Interviewer: The target is a four-helix bundle copper-binding protein from Solimonas: MPDVEAPSIQLCIEASLECHRLCAEAALRPQSAGIRIGSDPAATLLNCAELSLVTAHFLMARAPEQHAVVQACATVSRASAEALQDLTGLQDCVQICQVLAESCLQLLRLPAPPRRAVA

The starting antibody Fv is: VH: QVQLLESGGKLVKPGGSLRLSCAASGFIFSEYHMIWIRQAPGKGLEWISYIDNDGSEKIYADSLMGRFTISRDNAKNSLYLQMNSLRTEDTAVYYCARQNRLYRRFLGSIRYIEHWGQGTLVTVSS VL: DIVMTQSPLSLPVTPGEPASISCRSSQSIVTSSGGPLLEWYLQKPGQSPQLLIYLGLLQKSGVPDRFSGSGSGTDFTLKISRVEAEDAGVYYCMQSKGDSSTFGGGTKVEIK

Where do they meet?

Designer: Mostly along the target's helices. I mark heavy and light chain residues H: and L:, numbered sequentially, and leave target residues unprefixed. CDR-H1 sits by Gln91, CDR-H3 spans Glu18 and Gln95, and CDR-L2 lies across Leu11, Glu102 and Gln106. All structures and outcomes here are computed, not measured.

Interviewer: Is binding preserved in the L:Leu57→Gln/L:Leu58→His variant?

Designer: No, predicted binding is greatly reduced. L:Leu57 rests against Ser8 and Gln106, and L:Leu58 against Leu11, Ser103 and Gln106. Polar replacements may undo that packing, but the variant cannot be placed reliably.

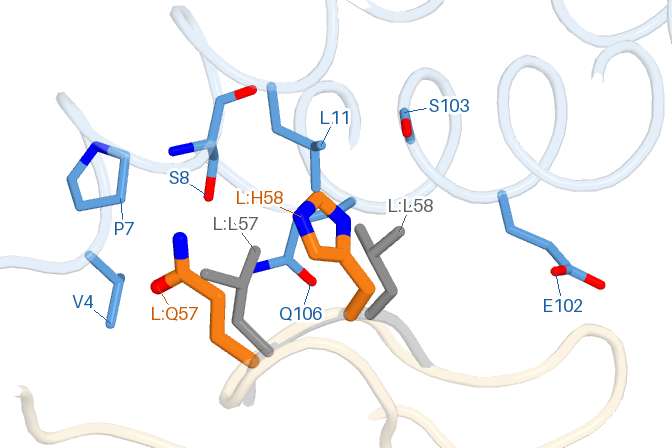
L:Leu57→Gln/L:Leu58→His overlaid on the earlier pose near Leu11 and Gln106, with old side chains gray, new ones orange and target residues blue. Only one of the repeated predictions is pictured each time, with dashes for its possible hydrogen bonds; the text goes by what most predictions agree on, which may be fewer bonds.

Interviewer: Is it true that H:Leu102→Val/H:Arg105→Tyr/L:Leu57→Phe would leave binding unaffected?

Designer: Yes, essentially unaffected in the prediction. Valine keeps Gln95 but loses Asp92 and Ile96, tyrosine removes a positive charge near Arg21, and phenylalanine adds contact with Pro7 and Leu11. These may offset one another. The starting design remains the incumbent.

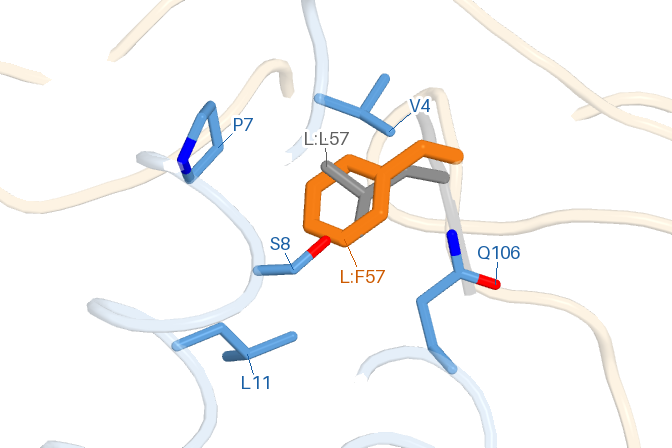
L:Leu57→Phe beside Pro7, Ser8, Leu11 and Gln106.

Interviewer: Would H:Asn100→Phe/L:Gly35→Tyr bind any differently from the incumbent?

Designer: Yes, more strongly, as modelled, so it becomes the incumbent. H:Phe100 trades a hydrogen bond to Gln95 for packing across Gln95 and Val99. In CDR-L1, where glycine makes no lasting contact, L:Tyr35 covers Leu11 and hydrogen-bonds to Glu14. L:Ser33 also bonds to Glu14, and H:Arg104 gains a salt bridge to Glu18. Both rings plausibly bury hydrophobic surface, though neither earns separate credit.

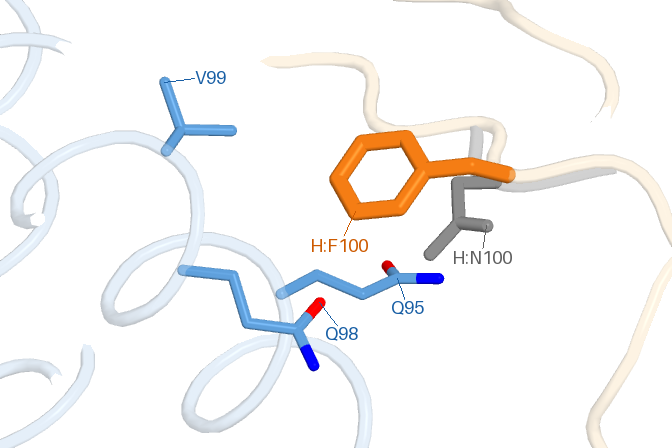
H:Asn100→Phe beside Gln95, Gln98 and Val99.

Interviewer: On that background, is H:Phe106→Gln/L:Ser33→Lys/L:Leu58→Phe neutral for binding?

Designer: Yes, it is predicted to be neutral. H:106 only grazes Glu14 and Glu18 either way, and lysine gives up serine's Glu14 bond. L:Phe58 keeps leucine's partners and adds Ser8, suggesting room for a nonpolar ring.

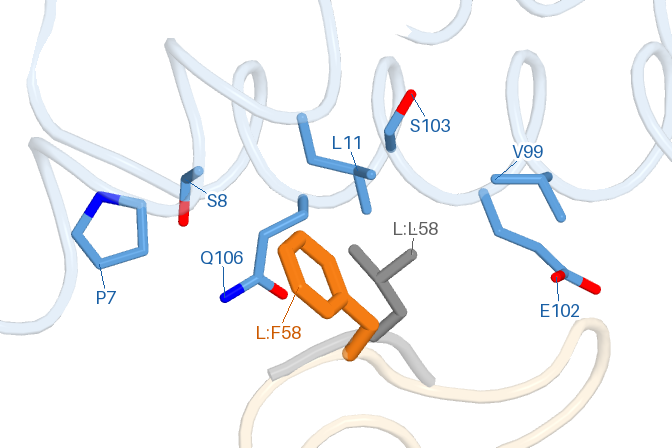
L:Leu58→Phe among Ser8, Leu11, Ser103 and Gln106.

Interviewer: Is binding preserved with H:Tyr32→Asn/L:Ser33→Gln/L:Lys60→Tyr?

Designer: Yes, computed binding is essentially preserved. H:Asn32 replaces packing against Gln91 with a hydrogen bond, and L:Gln33 bonds to Gln10 instead of Glu14. L:Tyr60 forfeits the Glu102 salt bridge, which seems either dispensable or compensated.

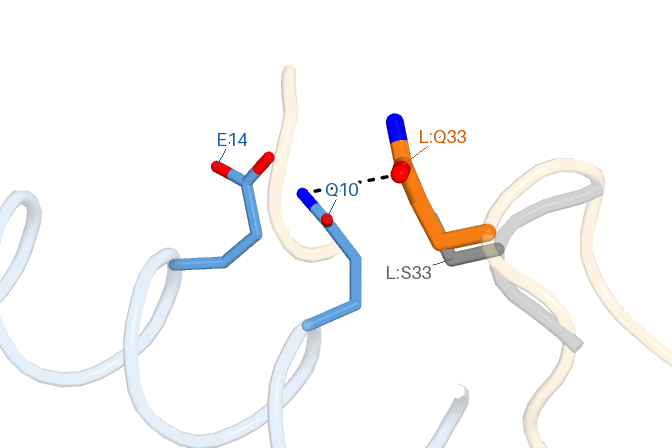
L:Ser33→Gln near Gln10 and Glu14.

Interviewer: Is it true that H:Tyr32→Trp/L:Leu58→Asn/L:Ser61→Arg would leave binding unaffected?

Designer: No, binding is expected to drop. Tryptophan adds contact with Gln95, and arginine pairs with Glu82 but approaches the like-charged Arg78. L:Asn58 bonds to Ser103 while losing leucine's packing. Uncovering hydrophobic Leu11 is a plausible cost.

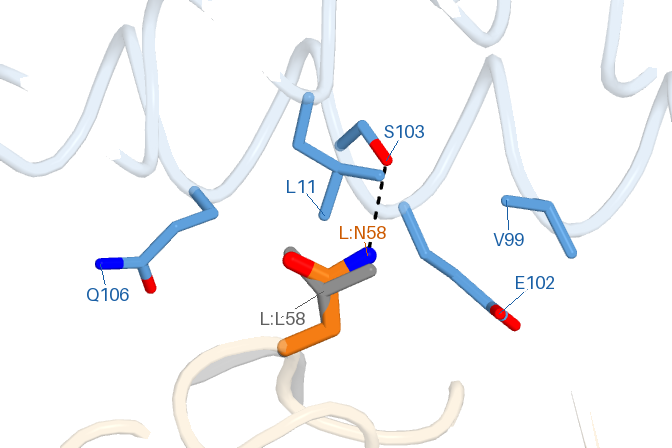
L:Leu58→Asn beside Leu11, Ser103 and Gln106.

Interviewer: Would L:Ser33→Asp/L:Leu55→Met/L:Leu57→Asn bind any differently?

Designer: Yes, far more weakly in the prediction. Methionine still meets Leu11, but asparagine loses the incumbent's L:Leu57 packing against Val4 and Pro7. Aspartate loses the bond to Glu14, which may repel it. Either could contribute.

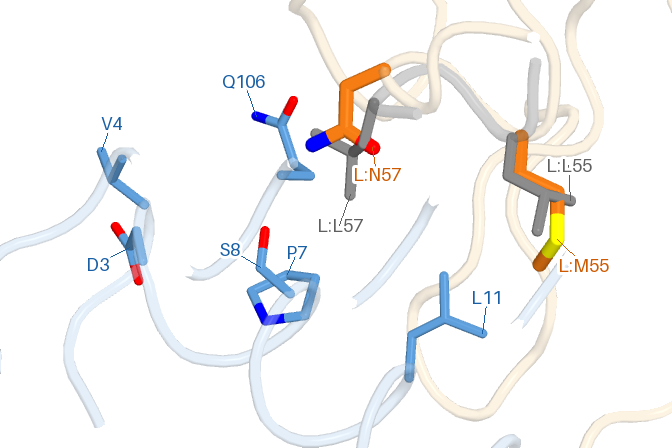
L:Leu55→Met/L:Leu57→Asn near Val4, Pro7 and Leu11.

Interviewer: Is L:Ser33→Val/L:Gln59→Lys a neutral pair of changes?

Designer: No, it is modelled as detrimental. Valine has no hydroxyl to offer Glu14, and L:Tyr35 loses its bond there too. Lysine lies against Arg109 as glutamine does, but its positive charge probably brings repulsion.

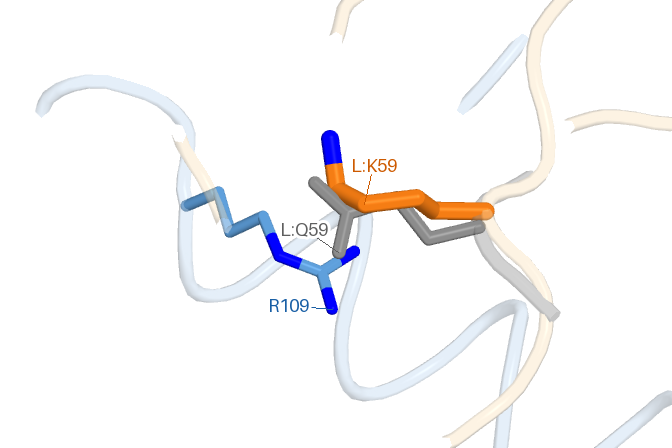
L:Gln59→Lys next to Arg109.

Interviewer: Is binding preserved in the H:Tyr112→Phe/L:Tyr54→Trp variant?

Designer: No, predicted binding is reduced. H:112 loses only a glancing contact with Gln98. In the framework, L:Trp54 presses against Val99 and Glu102 without tyrosine's hydrogen bond, while L:Lys60 and L:Ser61 also release Glu102. Losing that whole polar network may be the cost.

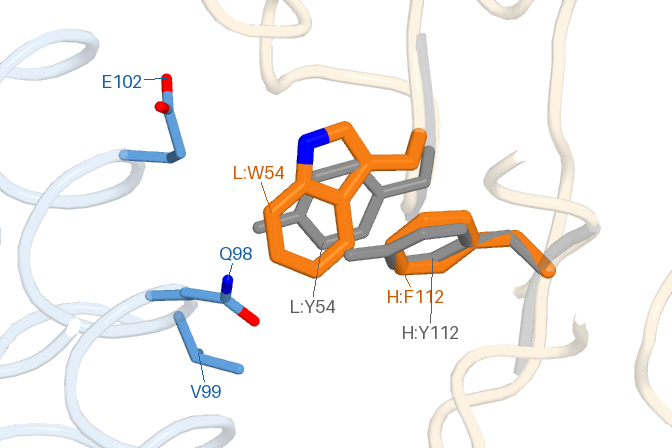
H:Tyr112→Phe/L:Tyr54→Trp around Gln98, Val99 and Glu102.

Interviewer: Would L:Gly34→Leu/L:Tyr35→Phe/L:Leu58→Tyr leave binding unaffected?

Designer: No, computed binding drops sharply. L:34 merely brushes Pro7 either way. L:Phe35 keeps Leu11, but both it and L:Ser33 lose their Glu14 bonds. L:Tyr58 retains leucine's partners, so the contacts don't fully explain so large a fall.

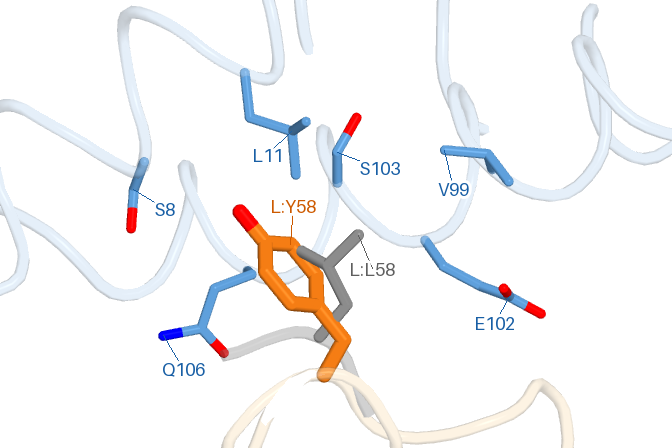
L:Leu58→Tyr beside Leu11, Ser103 and Gln106.

Interviewer: Would H:Ile28→Leu/L:Leu57→Ile/L:Leu58→Tyr bind differently from the incumbent?

Designer: Yes, far more weakly, as modelled. H:Leu28 keeps Asp86 and adds Leu87, while L:Ile57 loses Val4 and only skims Pro7. L:Tyr58 bonds to Pro7's backbone, yet L:Leu55 leaves Leu11 and L:Ser33 leaves Glu14. Accommodating tyrosine may unsettle its neighbours.

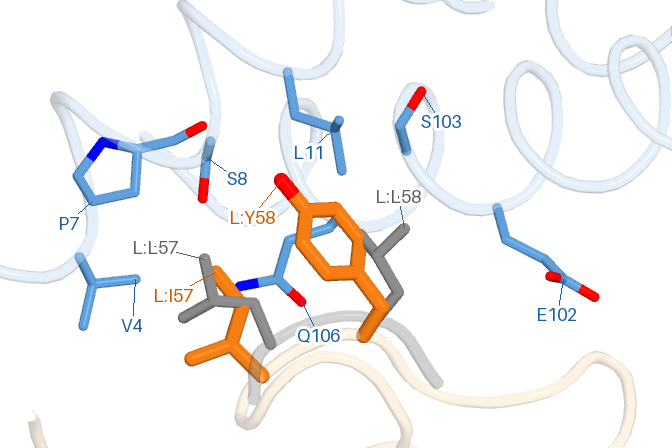
L:Leu57→Ile/L:Leu58→Tyr near Pro7, Leu11 and Gln106.

Interviewer: Is H:Arg104→Tyr/L:Ser61→Gln neutral as far as binding goes?

Designer: Yes, neutral by prediction. Tyrosine keeps the packing against Glu18 and Leu22 and adds Ile96. It sheds both the Glu18 salt bridge and a like charge near Arg21, perhaps an even trade. L:Gln61 reaches Arg78 and retains its backbone bond to Glu102.

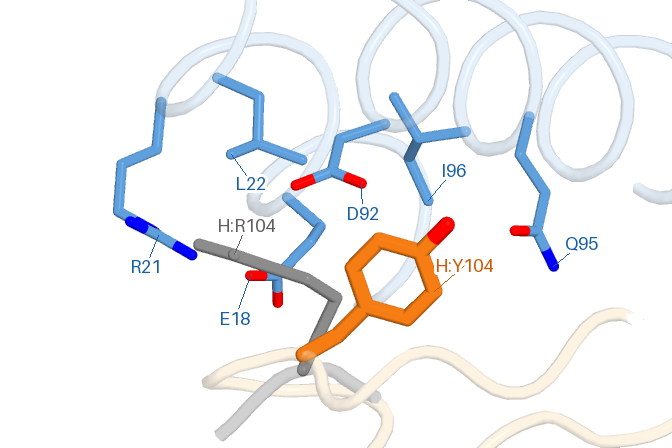
H:Arg104→Tyr among Glu18, Arg21, Leu22 and Ile96.

Interviewer: Is binding preserved with H:Leu102→Pro/L:Lys60→Arg?

Designer: Yes, modelled binding is essentially preserved. Arginine maintains the Glu102 salt bridge. Proline gives up Asp92, Gln95 and Ile96, and H:Arg104 loses Glu18, so the contacts leave this tolerance unexplained.

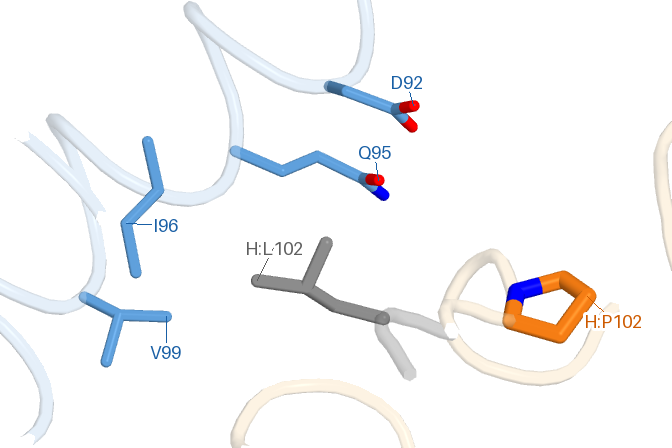
H:Leu102→Pro near Asp92, Gln95 and Ile96.

Interviewer: Is it true that L:Ser33→Asp/L:Leu58→Tyr would leave binding unaffected?

Designer: No, binding is predicted to drop steeply. Aspartate loses the Glu14 bond, and although tyrosine keeps leucine's partners, the antibody shifts, losing heavy chain contacts at Gly89, Gln91 and Asp92. Charge repulsion and the added hydroxyl are both suspects.

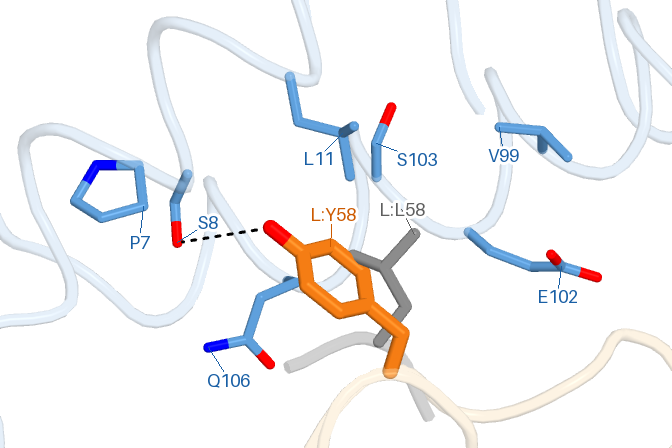
L:Leu58→Tyr with Pro7, Leu11, Ser103 and Gln106.

Interviewer: Would H:Tyr32→Arg/H:Arg101→Tyr/H:Phe106→Tyr bind any differently?

Designer: Yes, more strongly in the prediction, making it the incumbent. H:Arg32 still lies against Gln91 and adds a hydrogen bond to it. Before and after, H:101 only brushes Gln95, and H:106 Glu14 and Glu18. Asparagine and tryptophan at H:32 also bond to Gln91 in variants that don't improve, so that bond is not a settled explanation.

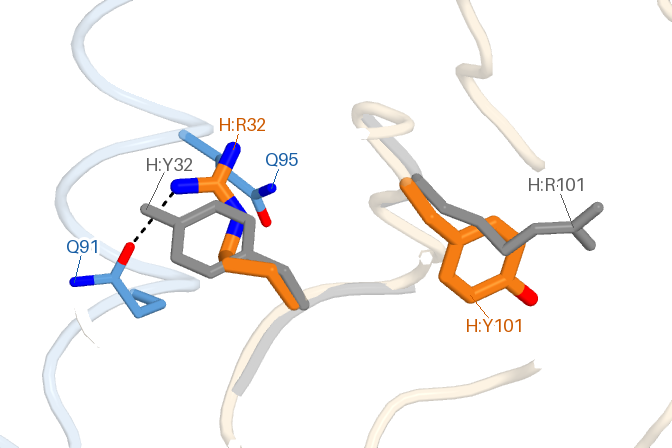
H:Tyr32→Arg/H:Arg101→Tyr beside Gln91 and Gln95.

Interviewer: Which design comes out best overall?

Designer: That one, with a confidently predicted interface. It carries H:Asn100→Phe/L:Gly35→Tyr and H:Tyr32→Arg/H:Arg101→Tyr/H:Phe106→Tyr: VH: QVQLLESGGKLVKPGGSLRLSCAASGFIFSERHMIWIRQAPGKGLEWISYIDNDGSEKIYADSLMGRFTISRDNAKNSLYLQMNSLRTEDTAVYYCARQFYLYRRYLGSIRYIEHWGQGTLVTVSS VL: DIVMTQSPLSLPVTPGEPASISCRSSQSIVTSSGYPLLEWYLQKPGQSPQLLIYLGLLQKSGVPDRFSGSGSGTDFTLKISRVEAEDAGVYYCMQSKGDSSTFGGGTKVEIK

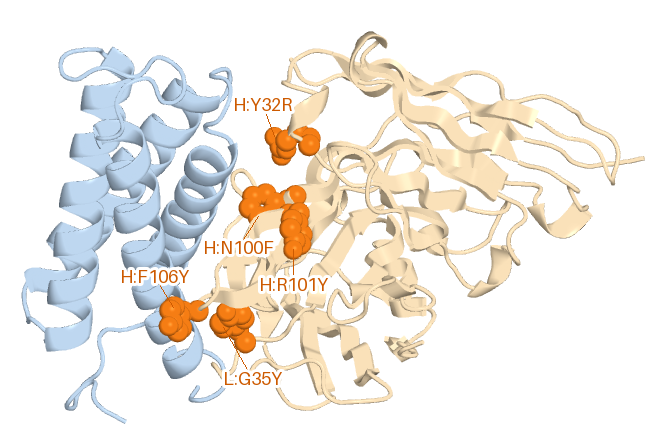
The final complex, target pale blue and binder pale orange, with side chains that differ from the start as orange spheres.

Interviewer: What does this target want from a binder?

Designer: Since the changes come in groups, each preference is an inference. The predictions favor hydrophobic cover over Val4, Pro7 and Leu11, supplied by L:Tyr35 and the leucines at L:55, L:57 and L:58, with phenylalanine tolerated at the last two. They also favor H:Phe100 across Gln95 and Val99. Around that packing, they favor polar partners: L:Tyr54 for Glu102, L:Ser33 for Glu14, and H:Arg32 for Gln91, accompanied by tyrosines at H:101 and H:106. H:102, H:104 and L:60 appear more forgiving.

The predictions argue against polar side chains at L:57 or L:58, including tyrosine at L:58, and against tryptophan at L:54. They also discourage matching the target's charge, as with aspartate at L:33 near Glu14 or lysine at L:59 beside Arg109.